Designing a nanobody against a plasmid stabilization protein: worked problems

Target, a plasmid stabilization protein from Flavobacteriales: MQVLISAEAQSEFRHAVKFYEKRQKGLGKKFSNAVKSKSNFLQSNPEAAEIKYLQIRVTTVKGFPFTIHYTHSDKKILVVAIFHNSRHPDQLIR
Starting binder, a nanobody of 120 residues: QVQLQESGGGLVQAGGSLRLSCAASGRTSGTFPIAWFRQTPGKEREFVAAIFWSEGIPLYADSVKGRLTISRGNAKNTVSLQMNVLKPDDTAVYYCAAGARRGGRIYVYWGQGTQVTVSS

Backbone model:
């Protein structure tokens, strides 16, 4: 299954990697690996997360206060956000 | 803020067609889907179709697949919903919705709705 990442999500990802690496050497790589691990899981389990809004599914990045927002269509996964959530995912959507 | 305006609703005979339009204005930067939902009295809003802008990827509810087509409209920040082979069960208020990123949250904006009535 193909994973596509929006320009906005790519930008969010790059910013987060830089932020964590600046805070602690190697932490950016740890974040990147956590995102990659979840992305690999979603390739095999595209419907594992529940739909939260506008047919977008939301899942967590293990160990970091980030969520991956994605949709699934026609054997593709589209990641639309890699998003720093202020609180619990249930409070993320207004 | 994002403002959404639906148009194109009305009365049509079963088997007929309608084309709905949704225009987004205001702070449209950062919006990623524009979606259509519908609601009949006494029920929750039901997903109909969505389109993701930069990728052009559409999604459809199973109940409308093959009869409805969502596409980017001709005007900037517009979305069309072409509705064919309409059935009385398609009678509802149709709402346009959009998601947007703001201040660590995702906001969902809704239009006021447009009535679609399909007579037998």
């Amino acid at each position: 299954m193909q994973v596509l990442i929006s320009a906005e999500a790519q930008s969010e990802f790059r910013h987060a990697v830089k932020f964590y690496e600046k805070r602690q050497k190697g932490l950016g790589k740890k974040f990147s690996n956590a995102v990659k691990s979840k992305s690999n899981f979603l390739q095999s389990n595209p419907e594992a997360a529940e739909i939260k809004y506008l047919q977008i599914r939301v899942t967590t990045v293990k160990g970091f206060p980030f969520t991956i927002h994605y949709t699934h269509s026609d054997k593709k996964i589209l990641v639309v956000a890699i998003f720093h959530n202020s609180r619990h995912p249930d409070q993320l959507i207004r | 803020q994002v403002q959404l305006q639906e148009s194109g609703g009305g009365l049509v005979q079963a088997g007929g067609s309608l084309r709905l339009s949704c225009a987004a204005s205001g702070r449209t930067s950062g919006t990623f889907p524009i979606a259509w939902f519908r609601q009949t009295p006494g029920k929750e809003r039901e997903f109909v179709a969505a389109i993701f802008w930069s990728e052009g990827i559409p999604l459809y509810a199973d109940s409308v697949k093959g009869r409805l087509t969502i596409s980017r409209g001709n005007a900037k920040n517009t979305v069309s919903l072409q509705m064919n082979v309409l059935k009385p069960d398609d009678t509802a208020v149709y709402y346009c919705a959009a998601g947007a990123r703001r201040g660590g949250r995702i906001y969902v904006y809704w239009g006021q709705g447009t009535q679609v009535t399909v007579s037998s």

The site on the target combines a helix carrying E8 and E12, strands presenting T71, L78, V80, A81 and F83, and a loop running from Y53 to I56. The tail of the chain, L92 to R94, lies alongside. Much of this surface is greasy, with acidic residues at one edge and the basic R94 at another. The binder meets it with its three variable loops, CDR1, CDR2 and CDR3, helped by framework residues F37 and F47. Binder residues are numbered straight along the chain, not by an antibody scheme.

Everything here, structures and binding effects alike, is computed; nothing was measured. Each trial changes the best design so far, called the reference.

1. Problem: I106 sits in CDR3 of the starting binder. What happens if the swap I106G removes its side chain? Solution: Computed binding goes down sharply, and the starting design stays the reference. I106 packs against target Y53, F83 and I93, while its backbone hydrogen-bonds with the backbone of L92 and R94. With G106 the model settles on no reliable arrangement. Glycine has no side chain to fill a greasy patch, which probably accounts for much of the loss.

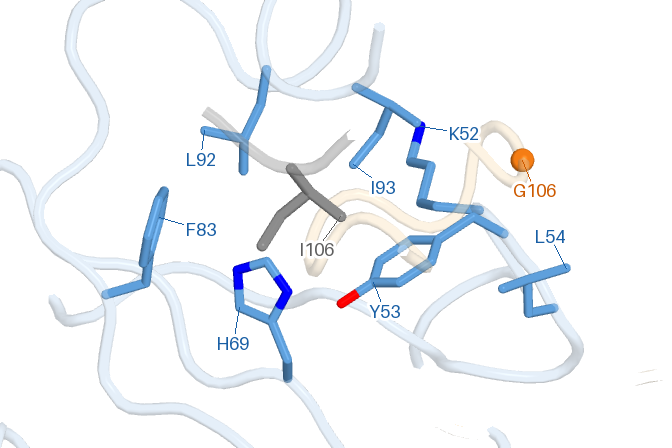
Close-up of I106G, with the variant laid onto the earlier design's pose: old side chain gray, new one orange, and target residues, including Y53, F83 and I93, blue. In every panel, a dashed line is a polar contact in that particular model; some don't hold up in repeat predictions, and the text doesn't count them.

2. Problem: R101 is also in CDR3. Does the swap R101N, trading a long charged side chain for a short neutral one, help or hurt? Solution: It is predicted to improve binding, so N101 enters the reference. Both side chains pack against target F83. Elsewhere, the backbone hydrogen bond between V108 and target R94 disappears. These contacts do not explain the gain.

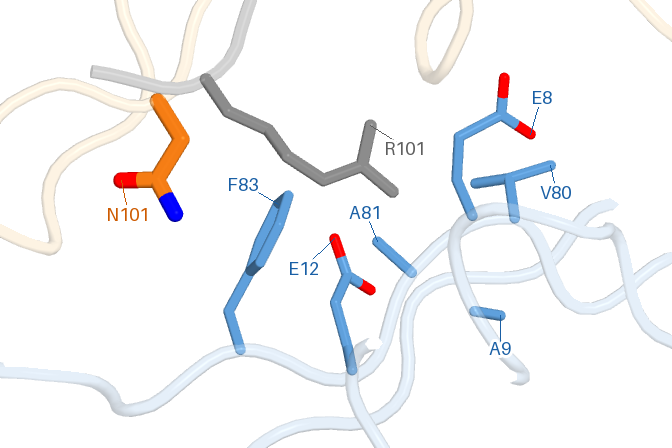
Close-up of R101N, with target residues E8, E12, V80, A81 and F83 among those drawn.

3. Problem: Three swaps arrive together: F32A in CDR1, F52H in CDR2 and A98L in CDR3. Is the combination an improvement? Solution: The calculation disfavors it, and the reference is unchanged. A32 still touches target Y53 but loses F83. H52 keeps L78 and V80 but gives up I56 and T71, while L98 only grazes L54, as A98 did. Nearby, P33 moves from L54 to V80, and E55 leaves L78 to hydrogen-bond with the backbone of A7. Alanine's smaller surface may contribute, but the three effects cannot be separated.

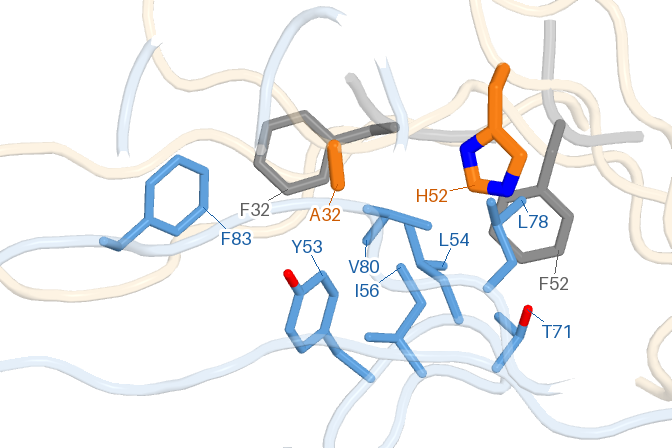
Close-up of F52H and F32A, with target residues Y53, I56, T71, L78, V80 and F83 among those drawn.

4. Problem: Now F32L in CDR1 is paired with G99R in CDR3. Can a leucine replace the ring while an arginine replaces a glycine? Solution: By the model, this pair is far less likely to bind, and it is not carried forward. In the reference, F32 packs on target Y53 and F83, and G99 lies just within reach of L54. The variant gives no dependable pose, so its new contacts cannot be read. A large charged side chain may be hard to place beside L54, though neither swap is tested alone.

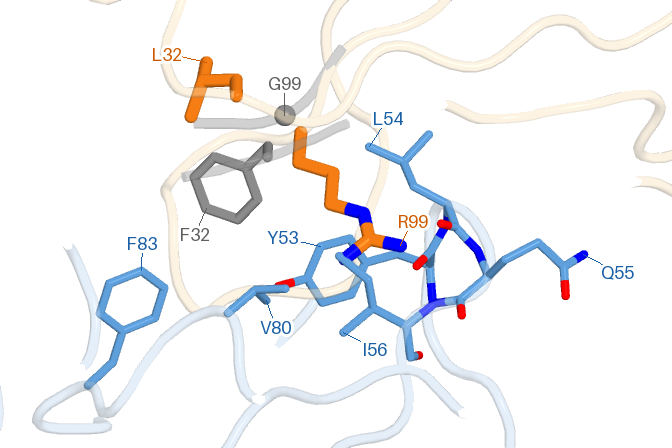
Close-up of G99R and F32L, with the variant laid onto the earlier design's pose and target residues including Y53, L54 and F83 drawn.

5. Problem: What of F32M in CDR1 together with G99A and Y107R in CDR3? Solution: The trio is predicted to diminish binding greatly, so the reference stands. M32 retains target Y53 and F83, A99 now packs on Y53, and neighboring A97 reaches L54. The visible loss is at position 107, where tyrosine packs on target R94 and arginine finds no lasting partner. Like charges repel, which may keep R107 away from R94, but the blame cannot be assigned to one swap.

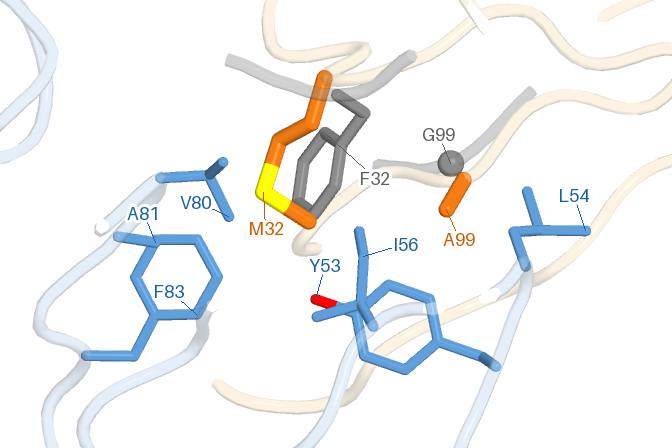
Close-up of F32M and G99A, with target residues Y53, L54, V80, A81 and F83 among those drawn.

6. Problem: A97, near the start of CDR3, has only a tiny side chain. Would A97Y, a single swap to a big aromatic one, add useful contact? Solution: Computed binding falls steeply, and A97 stays. The alanine lies near target L54 with little real contact. With tyrosine there, no arrangement can be trusted. The likeliest reading is that the space is too tight for a large ring.

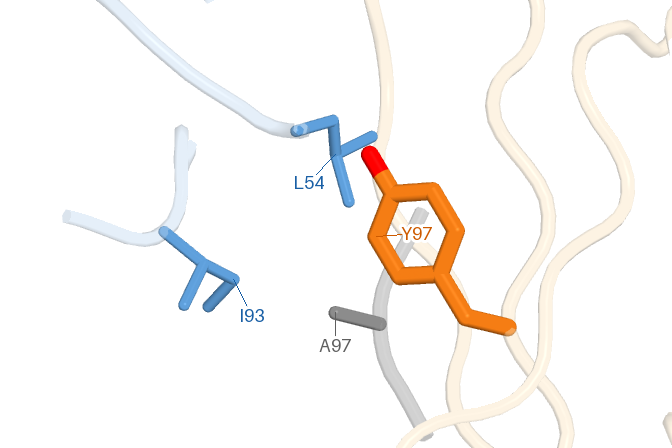
Close-up of A97Y, with target residues L54 and I93 drawn.

7. Problem: P33S in CDR1 and I106A in CDR3 both trim greasy side chains. Can the interface spare them? Solution: The calculation strongly disfavors the pair, and neither is kept. P33 packs on target L54 and I56. I106 covers Y53, H69, F83 and I93, with backbone hydrogen bonds to L92 and R94. The variant yields no dependable pose. Lost greasy surface is a plausible cause, but the two contributions remain tangled.

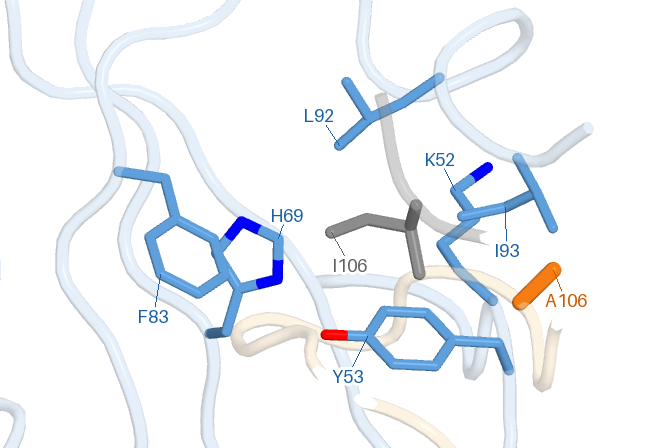
Close-up of I106A, with the variant laid onto the earlier design's pose and target residues including Y53, H69, F83 and I93 drawn.

8. Problem: F52L in CDR2 comes with G99H in CDR3. Does a smaller greasy residue in one loop, plus a ring in the other, pay off? Solution: The pair is predicted to impair binding, and the reference holds. L52 keeps target L78 and V80 but loses I56 and T71. H99 gains Y53, yet F32 loses both Y53 and F83. P33 also trades L54 for V80. H99 may be competing with F32 for Y53, but F52L could matter too.

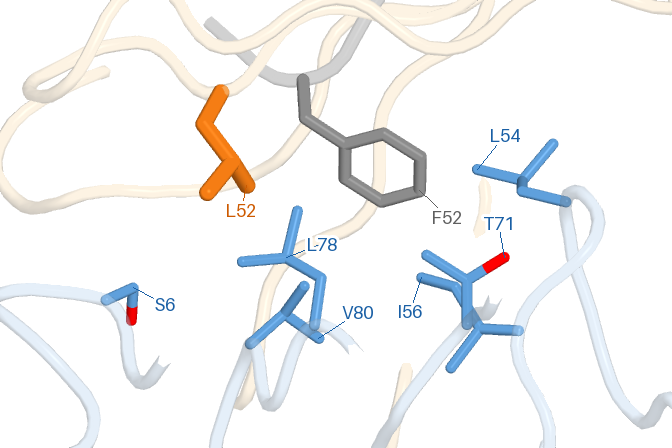
Close-up of F52L, with target residues I56, T71, L78 and V80 among those drawn.

9. Problem: T31, in CDR1, lies close to the target's acidic helix. What does the single swap T31R do? Solution: Computed binding is essentially unchanged, so T31 is retained. The arginine forms a salt bridge with target E12, hydrogen-bonds to the backbone of V80 and packs on E8, A81 and F83. Meanwhile S54 loses its hydrogen bond to E8, and E55 loses its packing on S6. The gains and losses may roughly cancel.

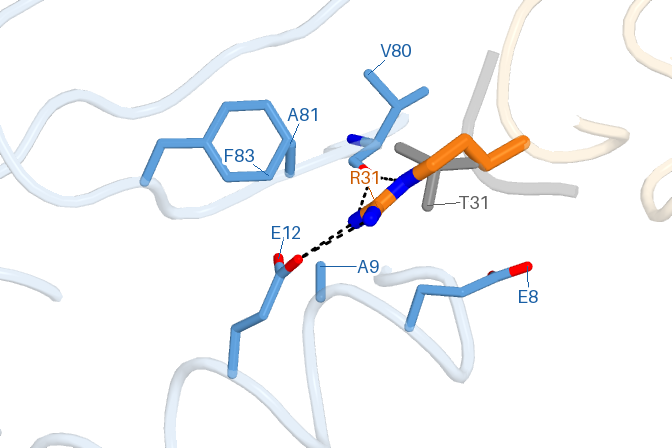
Close-up of T31R, with target residues E8, E12, V80, A81 and F83 among those drawn.

10. Problem: F52H in CDR2 returns, now with N101R and G104N in CDR3. N101R restores the starting arginine. How does this set fare? Solution: It is favored by the calculation, and all three swaps enter the reference. H52 gives up target I56 and V80 but hydrogen-bonds to T71 while packing on T71 and L78. R101 packs on F83, as N101 did, and N104 makes only light contact with H84 and L92. T31 gains a hydrogen bond to E8, while P33 leaves L54. Histidine can both pack and hydrogen-bond, which may suit this mixed patch, but no swap earns the credit alone.

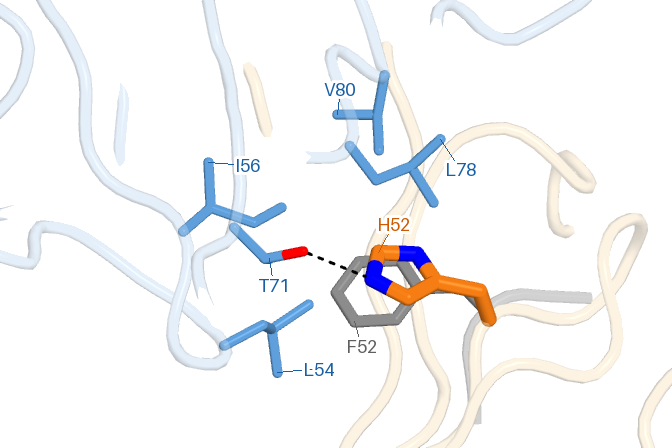
Close-up of F52H, with target residues L54, I56, T71, L78 and V80 drawn.

11. Problem: P58 sits in CDR2 at the rim of the interface. Does P58T alter the prediction? Solution: Hardly at all; the model rates the two designs about equally, and P58 stays. Both side chains merely brush target S73. Around them, P33 and F37 gain packing on L54 and I57 gains L78, while F32 loses I56 and H52 loses its hydrogen bond to T71. These small exchanges may balance out.

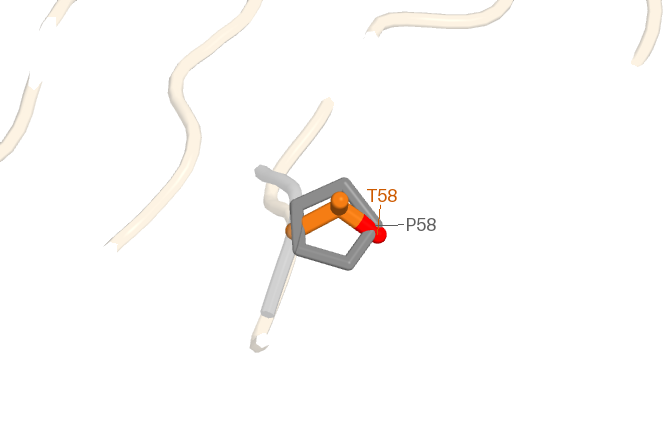
Close-up of P58T, where no target residue is close enough to be drawn.

12. Problem: I57P in CDR2 is joined by I106V in CDR3. Can the binder absorb both? Solution: By the model, it is much less likely to bind, and the reference keeps both isoleucines. I57 sits lightly against target L4 and L78; I106 packs on Y53 and F83, with backbone hydrogen bonds to L92 and R94. No trustworthy pose emerges. Proline restricts the backbone, so I57P may disturb its loop, but this pair cannot prove it.

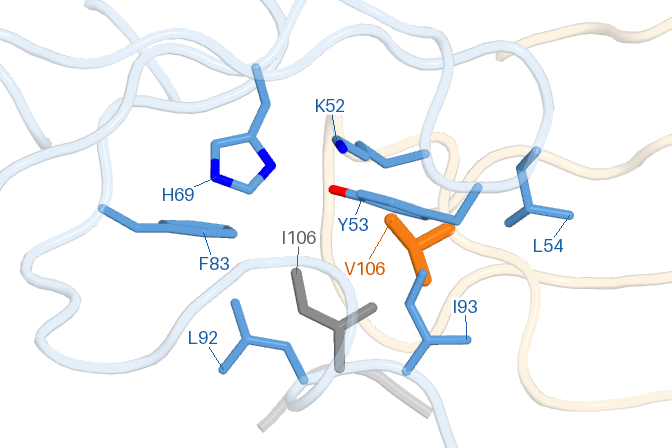
Close-up of I106V, with the variant laid onto the earlier design's pose and target residues including Y53, F83, L92 and I93 drawn.

13. Problem: V108 closes the CDR3 contact. Would V108W, a single swap to a much larger side chain, gain by covering more? Solution: It is predicted to diminish binding greatly, and V108 remains. W108 keeps target Y53 and L54 and adds P89 and Q91, but the backbone hydrogen bond with R94 is gone. R101 even gains a salt bridge with E8. More contact therefore does not mean better predicted binding; the tryptophan's bulk may carry a cost the contacts do not show.

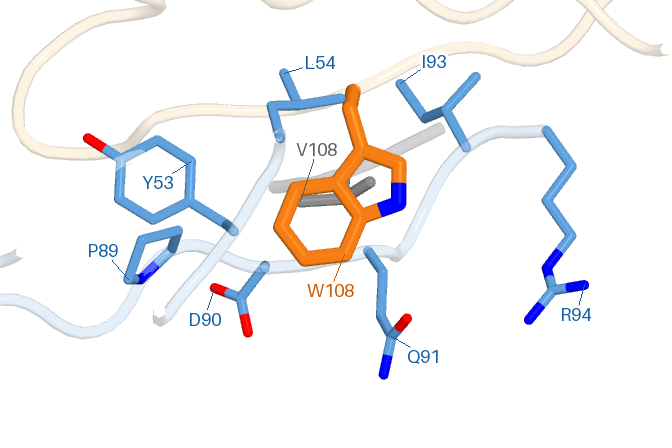
Close-up of V108W, with target residues Y53, L54, P89, Q91 and R94 among those drawn.

14. Problem: F32W in CDR1, E55K in CDR2 and Y107F in CDR3 are made at once. Does the reference gain from them? Solution: No: computed binding drops heavily, and all three are left out. F32 packs on target Y53, I56 and F83, E55 on L78, and Y107 on R94. The variant has no reliable pose to compare. Tryptophan may be too large for the space F32 fills, but the other swaps could be just as costly.

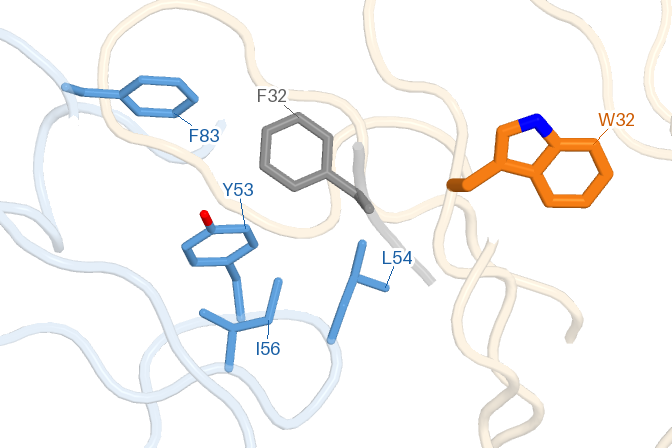
Close-up of F32W, with the variant laid onto the earlier design's pose and target residues Y53, L54, I56 and F83 drawn.

15. Problem: G30 in CDR1 lies near target E8. What follows from G30E, which adds a negative charge? Solution: Predicted binding stays about level, and G30 is kept. Glycine touches E8 only faintly, and E30 makes no lasting contact. Like charges may discourage it from approaching E8, leaving it little part in the interface.

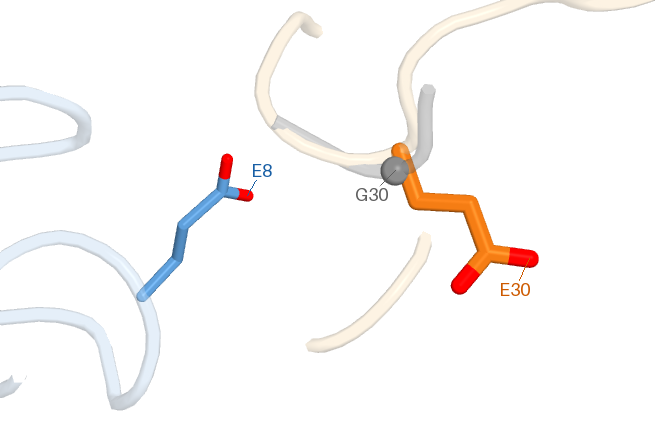
Close-up of G30E, with target residue E8 drawn.

16. Problem: E55I in CDR2 makes one position greasier, while I106E in CDR3 makes another charged. Which way does the pair tip? Solution: Strongly downward in computed binding, so neither is adopted. I55 packs on target L4 and L78, but E106 loses Y53 and F83 and both backbone hydrogen bonds, barely reaching L54. The whole pose shifts, and H52 loses its bond to T71. A charged side chain probably suits the greasy patch badly, though the swaps are not separated.

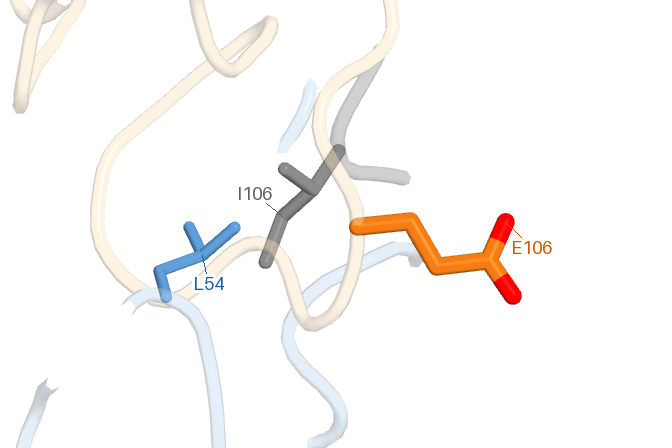
Close-up of I106E, with the old binder laid onto the new pose and target residue L54 drawn.

17. Problem: Three CDR3 swaps come together: A98M, I106D and Y107A. Can the loop still do its work? Solution: The calculation disfavors them by a wide margin, and the reference is unchanged. D106 packs only on target L92, losing Y53, F83 and the backbone hydrogen bonds. A107 gives up R94 for a faint touch on Q91, and M98 adds nothing steady at L54. Aspartate's charge is a poor match for greasy neighbors and may explain part of the fall.

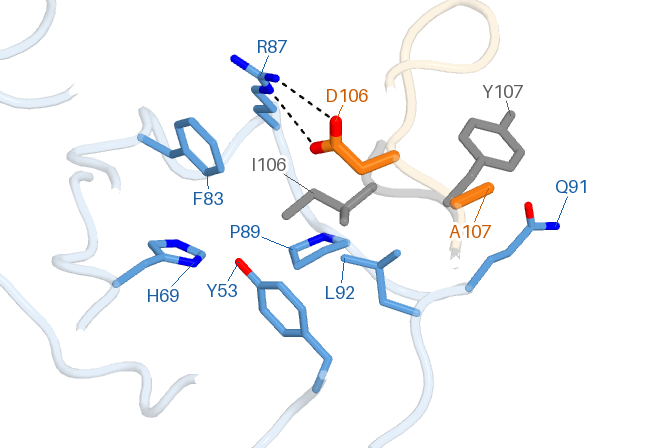
Close-up of I106D and Y107A, with target residues Y53, F83, Q91 and L92 among those drawn.

18. Problem: I106V is tried again, this time beside Y107D. Does a slightly smaller greasy residue next to an acidic one work in CDR3? Solution: The pair is predicted to boost binding, and both swaps join the reference. V106 keeps its packing on target Y53 and F83, although the backbone hydrogen bonds with L92 and R94 are lost. D107 has no steady contact, so the tyrosine's packing on R94 is gone. F32 moves from Y53 and I56 to V80 and A81, and T31 now packs on S6. Valine likely succeeds by remaining greasy; what D107 contributes is unclear.

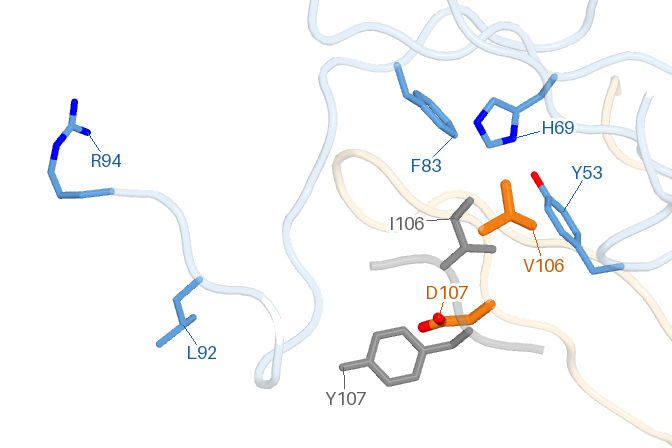
Close-up of I106V and Y107D, with target residues Y53, F83, L92 and R94 among those drawn.

19. Problem: T31 returns to attention with T31V, a single swap that keeps the size but removes the polar group. Is the change harmless? Solution: Far from it: computed binding goes down by a large step, and T31 is kept. V31 loses the packing on target S6 and V80. S29 loses its hydrogen bond to E8, F32 moves from A81 to Y53, and N104 leaves F83. Those losses fit the result, but why so small a change should cause them is not clear.

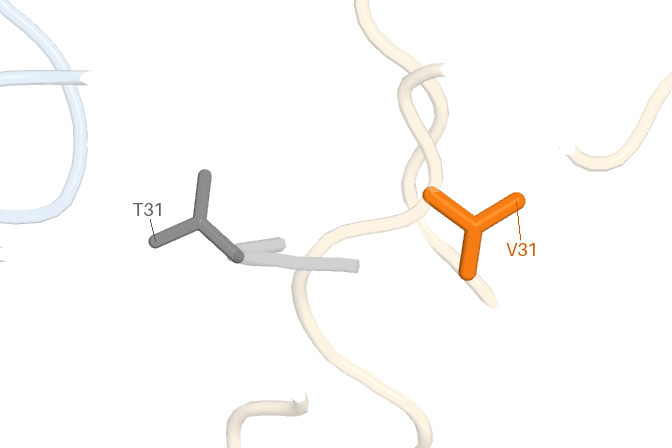
Close-up of T31V, with the old binder laid onto the new pose and no target residue close enough to be drawn.

The best design overall is the one reached with I106V and Y107D. It differs from the start by F52H, G104N, I106V and Y107D, and is predicted to bind far better than the start.

Final binder: QVQLQESGGGLVQAGGSLRLSCAASGRTSGTFPIAWFRQTPGKEREFVAAIHWSEGIPLYADSVKGRLTISRGNAKNTVSLQMNVLKPDDTAVYYCAAGARRGNRVDVYWGQGTQVTVSS

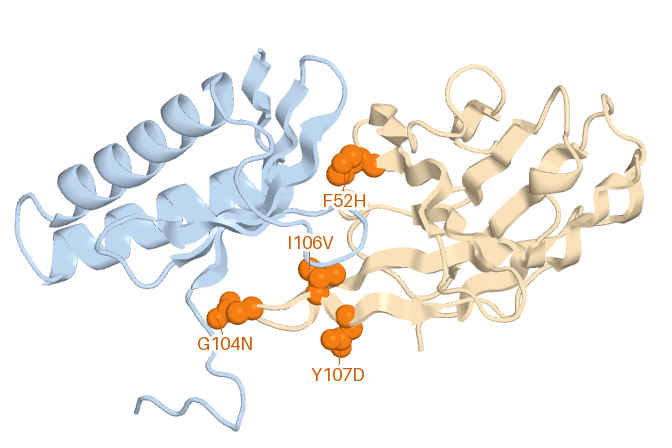
The whole final complex, with the target pale blue, the binder pale orange and the side chains that differ from the start shown as orange spheres.

What this target wants from a binder, as far as the predictions go, begins with a greasy CDR3 anchor. Position 106 should hold a branched greasy side chain, isoleucine or valine, against target Y53 and F83. Glycine alone fails there, and alanine, aspartate and glutamate all sit in failing combinations. V108 supports it on Y53 and L54, and tryptophan is a poor replacement. A97 should stay small, since tyrosine fails on its own. Every combination that changes G99 also loses, so leaving that glycine alone is the cautious choice.

In CDR1, the predictions favor keeping F32 and P33 on the greasy surface, though their replacements were tested only in company. T31 tolerates arginine in an earlier reference, but valine is costly in the final one. In CDR2, H52 can pair packing on L78 with a hydrogen bond to T71, but its value depends on its companions: it appears in both a losing and a winning set. I57 and E55 are best left alone, with the same doubt about combined swaps.

Near the acidic helix, the final model shows R101 in a salt bridge with E12 and packed on F83. Yet asparagine also improves on the starting arginine, so the charge is not clearly required. At 107, aspartate belongs to a winning pair, whereas arginine, phenylalanine and alanine appear only in losing sets. Positions 30 and 58 matter little in the swaps tried. Above all, avoid charge at 106 and added bulk at 97 or 108, and do not judge a design by its number of contacts alone.